Q: Which surface of the target, a polymerase beta nucleotidyltransferase domain-containing protein, does this nanobody cover?
Target: MAIDLGGGSSQYLQEELERISGIIIKNCRPEKIILFGSLAGGRAKEYSDLDLVVVMKTDMRFMDRLLFLARLTKPQVGVDFLVYTPEEFRQMMEDGNLFLKEEVVKKGVVLYDSGAAGIHGLA
Starting nanobody: QVQLQESGGGLVQAGGSLRLSCAASGYPVSGLVMGWYRQAPGKEREFVAAILRSGYLVYADSVKGRFTISRDNAKNTVYLQMNSLKPEDTAVYYCAALRPLPVPSLYWGQGTQVTVSS

The two are predicted to dock like this:
């Protein structure tokens, strides 16, 4: 998976993003992974945080999901994970959640979508 | 490592307001995902609100528009401003902190009681 986020982002951040995304895809089989925040907008700096929305099935409580992904991926940079179930993501979009609509869907970069291009999850 | 102390709970009439505080020590709140949970008697602990390290805010649907989470990095404290309180908001409110680096860890406060009378 090659991710090019523009000329402002460091090679280090791009490699870390690819590593983290690959682990999540392999181990969690998410429906979507979306990069948002400064890196997604092309304003990234060498020390910028990674901001990821992950849509996946889970019974965990909100903060436990974030902890789980942090422990699974062992990030080498600052990372904000937001993990929603498919049902939660759909409901928030239907309800017109401004953060999700404007910062994540409109401005974000879709890194993975299990259904959008007929792409099967990699195992 | 990270210690959390909630305050500001109490008894309030429906329609009233309270502000909860969560003072953190041992780590800067700017490097943590900070959140609030609540637990009513006989129910599971449920998510209320969170502020990400980047400053993005997340709210449960049941509190959106009535509650506001905020962060004061200088005081190393997170707040939950609760307006238009309802009897169903009655619960023990817990502060939570997620430290993603270097070893991902989740920390909890002891909780503060909020009681909303009808």
């Amino acid at each position: 998976m090659a991710i090019d986020l523009g000329g402002g982002s460091s090679q280090y951040l791009q490699e870390e993003l690819e590593r983290i995304s690959g682990i999540i895809i392999k181990n969690c089989r998410p429906e979507k992974i979306i990069l948002f925040g400064s890196l997604a907008g092309g304003r990234a700096k060498e020390y910028s945080d990674l901001d990821l929305v992950v849509v996946m099935k889970t019974d965990m409580r909100f903060m436990d999901r974030l902890l789980f992904l942090a422990r699974l991926t062992k990030p080498q940079v600052g990372v904000d994970f937001l993990v929603y179930t498919p049902e939660e993501f759909r409901q928030m979009m239907e309800d017109g959640n401004l953060f999700l609509k404007e910062e994540v869907v409109k401005k974000g970069v879709v890194l993975y979508d299990s259904g959008a291009a007929g792409i099967h999850g990699l195992a | 490592q990270v210690q959390l102390q909630e305050s500001g709970g109490g008894l309030v009439q429906a329609g009233g307001s309270l502000r909860l505080s969560c003072a953190a020590s041992g780590y800067p709140v700017s490097g943590l995902v900070m959140g609030w949970y609540r637990q009513a008697p006989g129910k599971e602990r449920e998510f209320v609100a969170a502020i990400l390290r980047s400053g993005y805010l997340v709210y449960a649907d049941s509190v959106k528009g009535r509650f506001t989470i905020s962060r004061d990095n200088a005081k190393n404290t997170v707040y939950l401003q609760m307006n238009s309180l309802k009897p169903e908001d009655t619960a023990v409110y817990y502060c939570a902190a997620l430290r993603p680096l270097p070893v991902p860890s989740l920390y909890w406060g002891q909780g503060t009681q909020v009681t909303v009378s009808s």

A: It covers a helical face bearing the target's Phe62, Met63, Leu66 and Leu67, along with nearby loops and the strand carrying Asp80. Numbering is sequential along each chain. The structures are modelled, so read every effect on binding as a prediction, not a measurement.

Q: Each trial makes one substitution in the parent sequence, the best nanobody so far. Is predicted binding impaired by Leu98→Lys in CDR3?

A: Yes, severely. Leucine rests against the target's Leu66 and Leu67, whereas lysine yields no reliable model of the complex. Burying a charge on this greasy patch is probably costly.

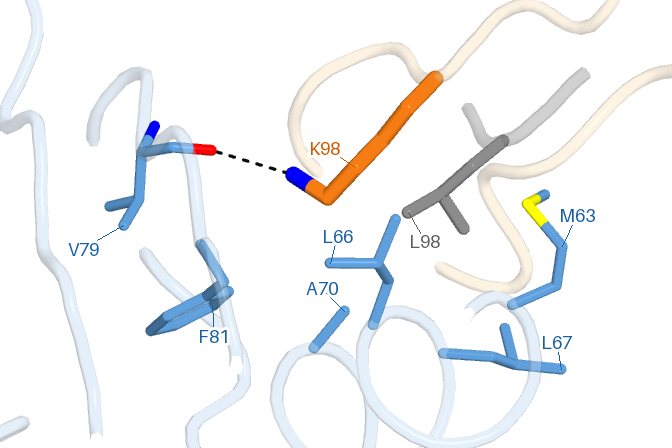
Leu98→Lys near the target's Leu66 and Leu67, with the old side chain gray, the new one orange and target residues blue. In every panel, a dashed line is a polar contact in that particular model; a bond that most other predictions lack is treated as absent in the text.

Q: Compared with the parent sequence, does Pro104→Tyr in CDR3 improve predicted binding?

A: No, it declines sharply. Proline lies against the target's Ala70 and Arg71, with a backbone hydrogen bond to the latter. Tyrosine leaves the binding arrangement uncertain, perhaps because the loop needs proline's compact, rigid ring.

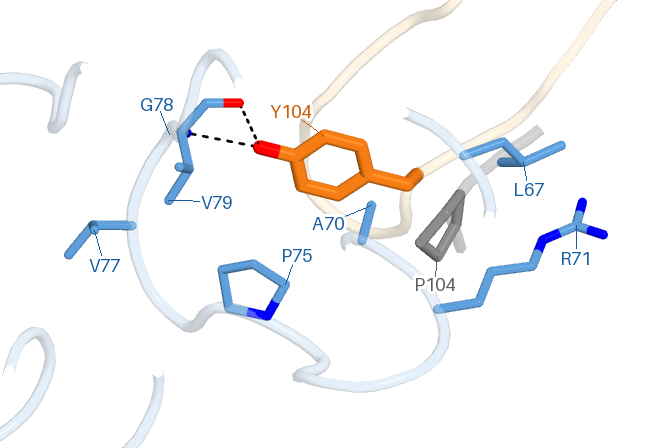
Pro104→Tyr beside the target's Ala70 and Arg71.

Q: What is the verdict on Tyr56→Arg in CDR2?

A: Neutral; predicted binding is flat. Tyrosine touches the target's Phe36, Gly37 and Phe99, while arginine keeps only Phe99. Neighbouring contacts shift too, but the aromatic ring seems dispensable here. Tyrosine stays.

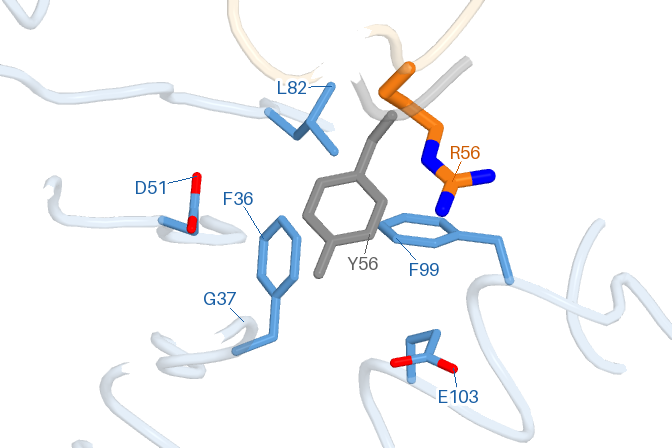
Tyr56→Arg with the target's Phe36, Gly37 and Phe99.

Q: Does Ser105→Arg in CDR3 impair modelled binding?

A: No, it is preserved. Both side chains only graze the target's Leu67 and Arg71, which may explain why size and charge matter little. Serine stays.

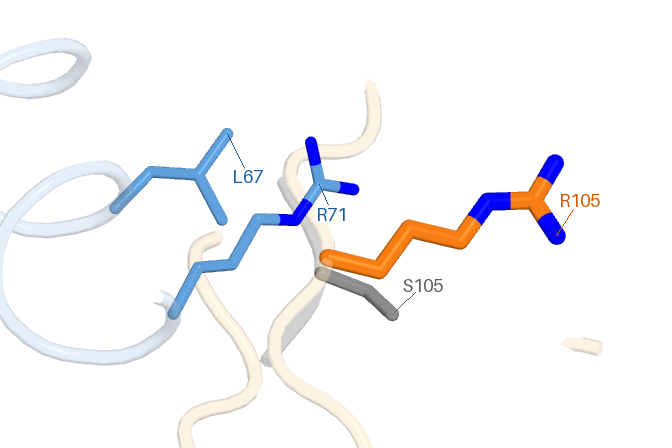
Ser105→Arg near the target's Leu67 and Arg71.

Q: Is Val58→Gln in CDR2 expected to bind better than the parent sequence?

A: Yes, predicted binding improves. Glutamine keeps valine's contact with the target's Phe62, and its longer, polar side chain adds a hydrogen bond to the target's Tyr84, a likely source of the gain. The nanobody's Arg45 also picks up a backbone hydrogen bond with the target's Arg61. Gln58 is carried forward.

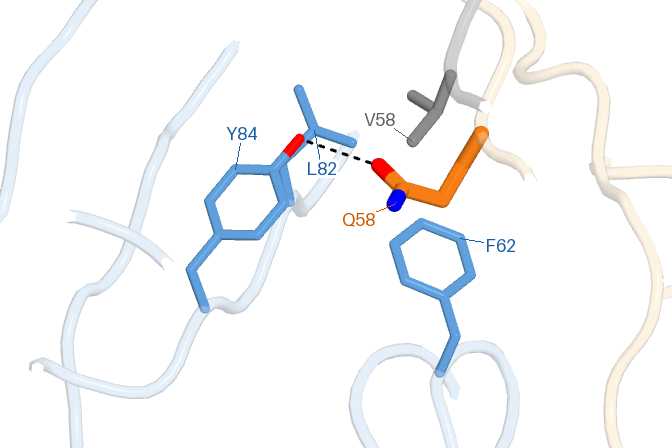
Val58→Gln with the target's Phe62 and Tyr84.

Q: How would you judge Leu52→Phe in CDR2?

A: Unfavourable; computed binding goes down. Phenylalanine keeps leucine's contacts with the target's Phe62, Asp80 and Leu82 and adds Leu66. However, the nanobody's Ala50 loses the target's Phe62, and its Arg53 loses a salt bridge to the target's Asp49. The larger ring may crowd its neighbours.

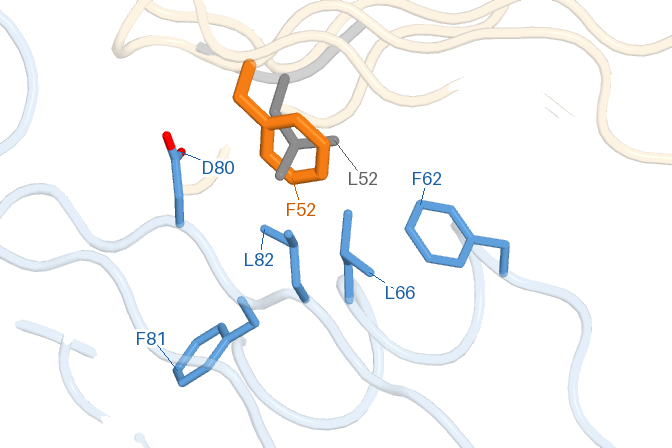
Leu52→Phe among the target's Phe62, Leu66, Asp80 and Leu82.

Q: Does predicted binding suffer with Leu101→Lys in CDR3?

A: No, it holds steady. Leucine leans on the target's Val77, while lysine merely brushes the loop from Gln76 to Gly78. That hydrophobic contact seems to contribute little. Leucine stays.

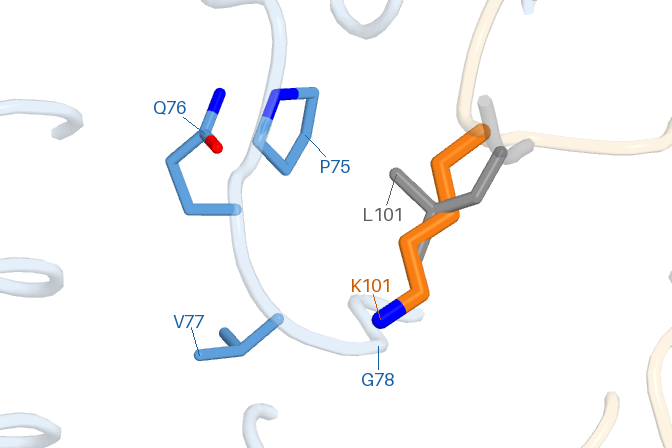
Leu101→Lys beside the target's Gln76, Val77 and Gly78.

Q: Does Leu106→Val in CDR3 improve on the parent sequence?

A: No, predicted binding falls steeply. Both residues sit against the target's Leu67, so the contacts do not explain the drop.

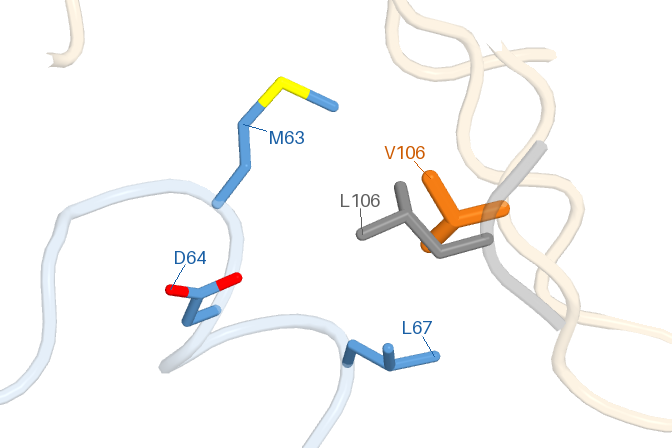
Leu106→Val near the target's Met63 and Leu67.

Q: What verdict would you give Pro104→Leu in CDR3?

A: Strongly unfavourable; modelled binding drops a long way. Leucine keeps the target's Ala70 and reaches Leu67, but loses both the packing and the backbone hydrogen bond with Arg71. The nanobody's Ser54 also loses a hydrogen bond to the target's Asp80. Together with the tyrosine trial, this suggests that proline shapes the loop.

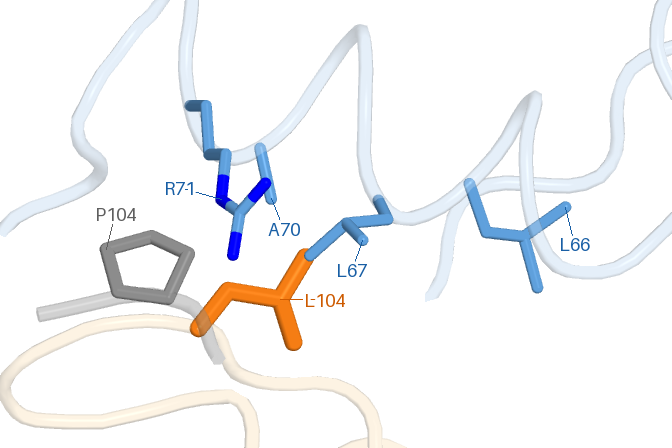
Pro104→Leu with the target's Leu67, Ala70 and Arg71.

Q: Is computed binding impaired by Arg53→Ile in CDR2?

A: No, it is maintained. Arginine forms salt bridges with the target's Asp49 and Asp80, touches Gly78 and hydrogen-bonds to the backbone of Val79. Isoleucine retains only the bond from its own backbone to Asp80. The salt bridges may be worth little, or new packing by the nanobody's Tyr56 and Gln58 may compensate. Arginine stays.

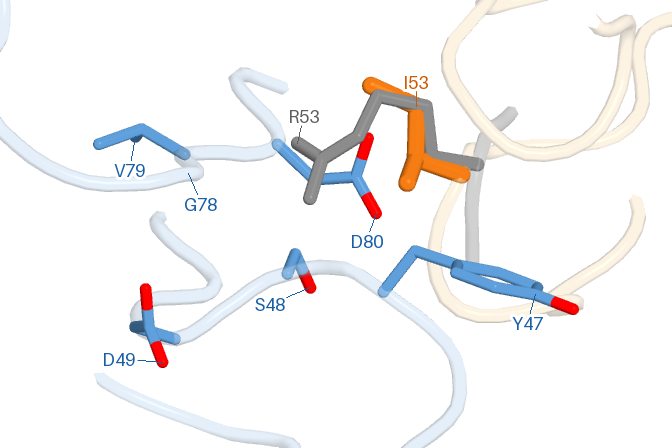
Arg53→Ile near the target's Asp49, Val79 and Asp80.

Q: Against the parent sequence, does Leu101→Arg in CDR3 give better predicted binding?

A: Yes, it improves. Arginine keeps leucine's contact with the target's Val77, adds Gln76, and hydrogen-bonds to the backbone of Pro75 and Gln76. Since lysine brings no gain, arginine's broad hydrogen-bonding group probably matters more than charge alone. Arg101 joins the parent sequence.

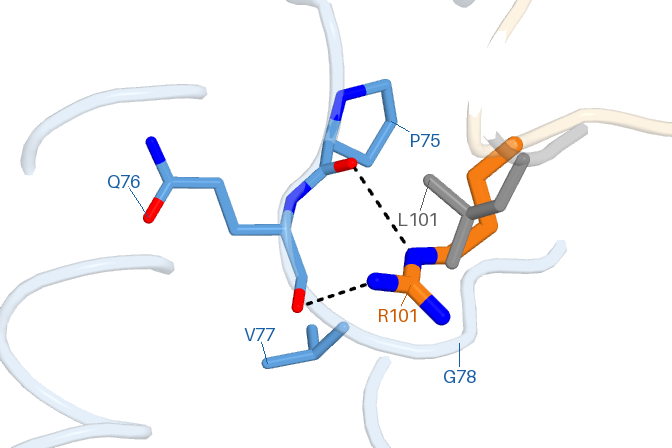
Leu101→Arg along the target's Pro75, Gln76 and Val77.

Q: What is your verdict on Val33→Ile in CDR1?

A: Unfavourable; predicted binding decreases. Valine touches the target's Met63 and Leu66, but isoleucine meets only Leu66. The extra carbon may spoil a close fit.

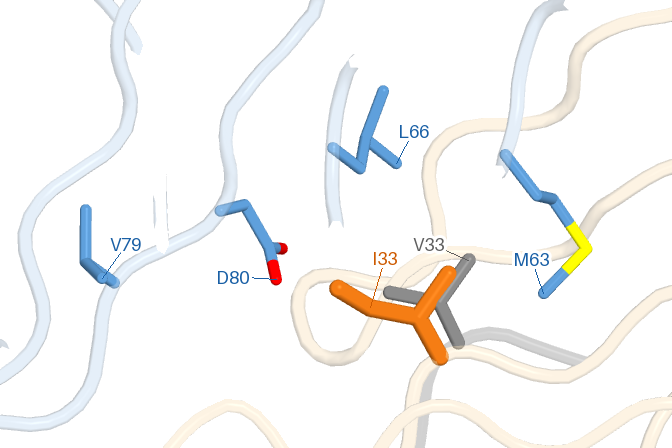
Val33→Ile with the target's Met63 and Leu66.

Q: Does Leu106→Gly in CDR3 weaken modelled binding?

A: Yes, it does. Without a side chain, the position gives up its packing against the target's Leu67 and only skims Leu67 and Arg71. Lost packing cannot be the whole story, because valine keeps that contact yet has a larger predicted penalty.

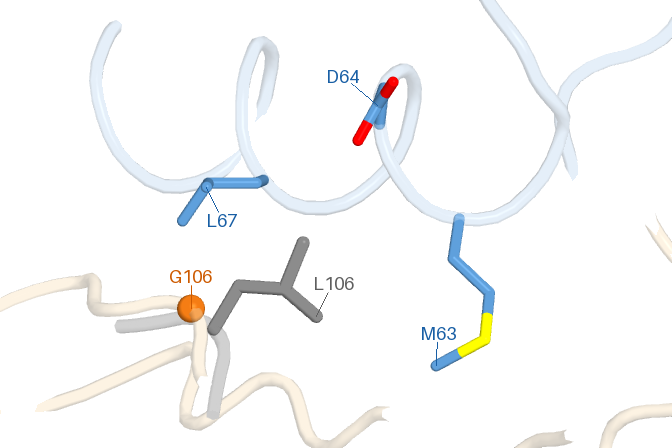
Leu106→Gly near the target's Met63 and Leu67.

Q: Does Pro100→Val in CDR3 raise predicted binding over the parent sequence?

A: Yes, it rises. Proline hardly reaches the target's Ala70, Pro75 and Val79, whereas valine settles against Ala70 and Pro75. This nonpolar packing plausibly outweighs the losses: the nanobody's Arg101 gives up its bond to the target's Pro75, and its Gln58 packs less against the target's Tyr84. Val100 is carried forward.

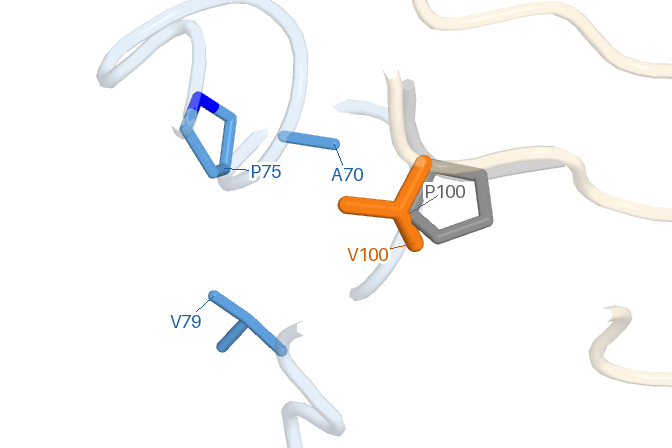
Pro100→Val beside the target's Ala70, Pro75 and Val79.

Q: How do you rate Leu52→Thr in CDR2?

A: Neutral; expected binding is level. Leucine contacts the target's Phe62, Asp80 and Leu82, while threonine just grazes the last two. Contacts around the nanobody's Tyr56 and Gln58 also rearrange. Position 52 seems to tolerate shrinking better than enlargement. Leucine stays.

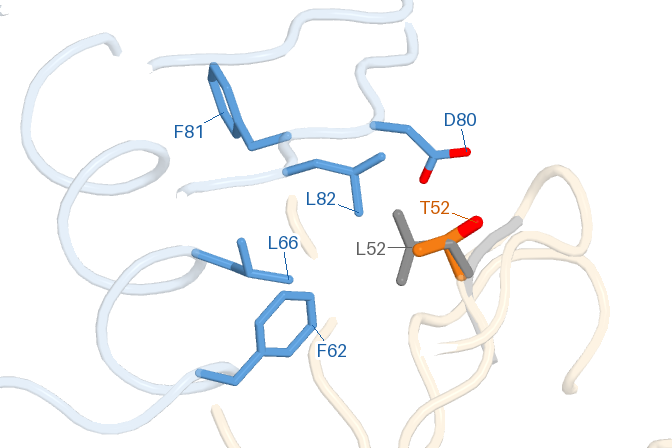
Leu52→Thr with the target's Phe62, Asp80 and Leu82.

Q: Which design is best overall?

A: The one combining Val58→Gln, Leu101→Arg and Pro100→Val. It is predicted to bind far better than the starting nanobody, with a confidently modelled interface.
Final nanobody: QVQLQESGGGLVQAGGSLRLSCAASGYPVSGLVMGWYRQAPGKEREFVAAILRSGYLQYADSVKGRFTISRDNAKNTVYLQMNSLKPEDTAVYYCAALRVRPVPSLYWGQGTQVTVSS

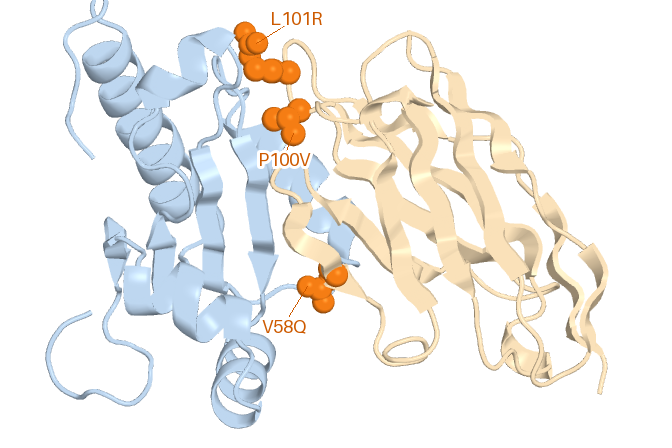
The final complex, with the target pale blue, the nanobody pale orange and the side chains changed from the start as orange spheres.

Q: What does this target want from a binder?

A: The predictions favour closely fitted nonpolar side chains over its helical face: the nanobody's Val33, Leu98, Val100, Pro104 and Leu106. Around that patch they favour long hydrogen-bonding side chains, with Gln58 reaching the target's Tyr84 and Arg101 reaching the backbone of the target's Gln76. The nanobody's framework residues Tyr37 and Phe47 also cover the helix, and its Ser54 bonds to the target's Asp80, though none of these is varied.

Nanobody positions 53, 56 and 105 each tolerate the one substitution tried, and position 52 accepts threonine. The predictions argue against lysine at 98, extra bulk at 33 or 52, a smaller residue at 106, and trading Pro104 for a larger side chain.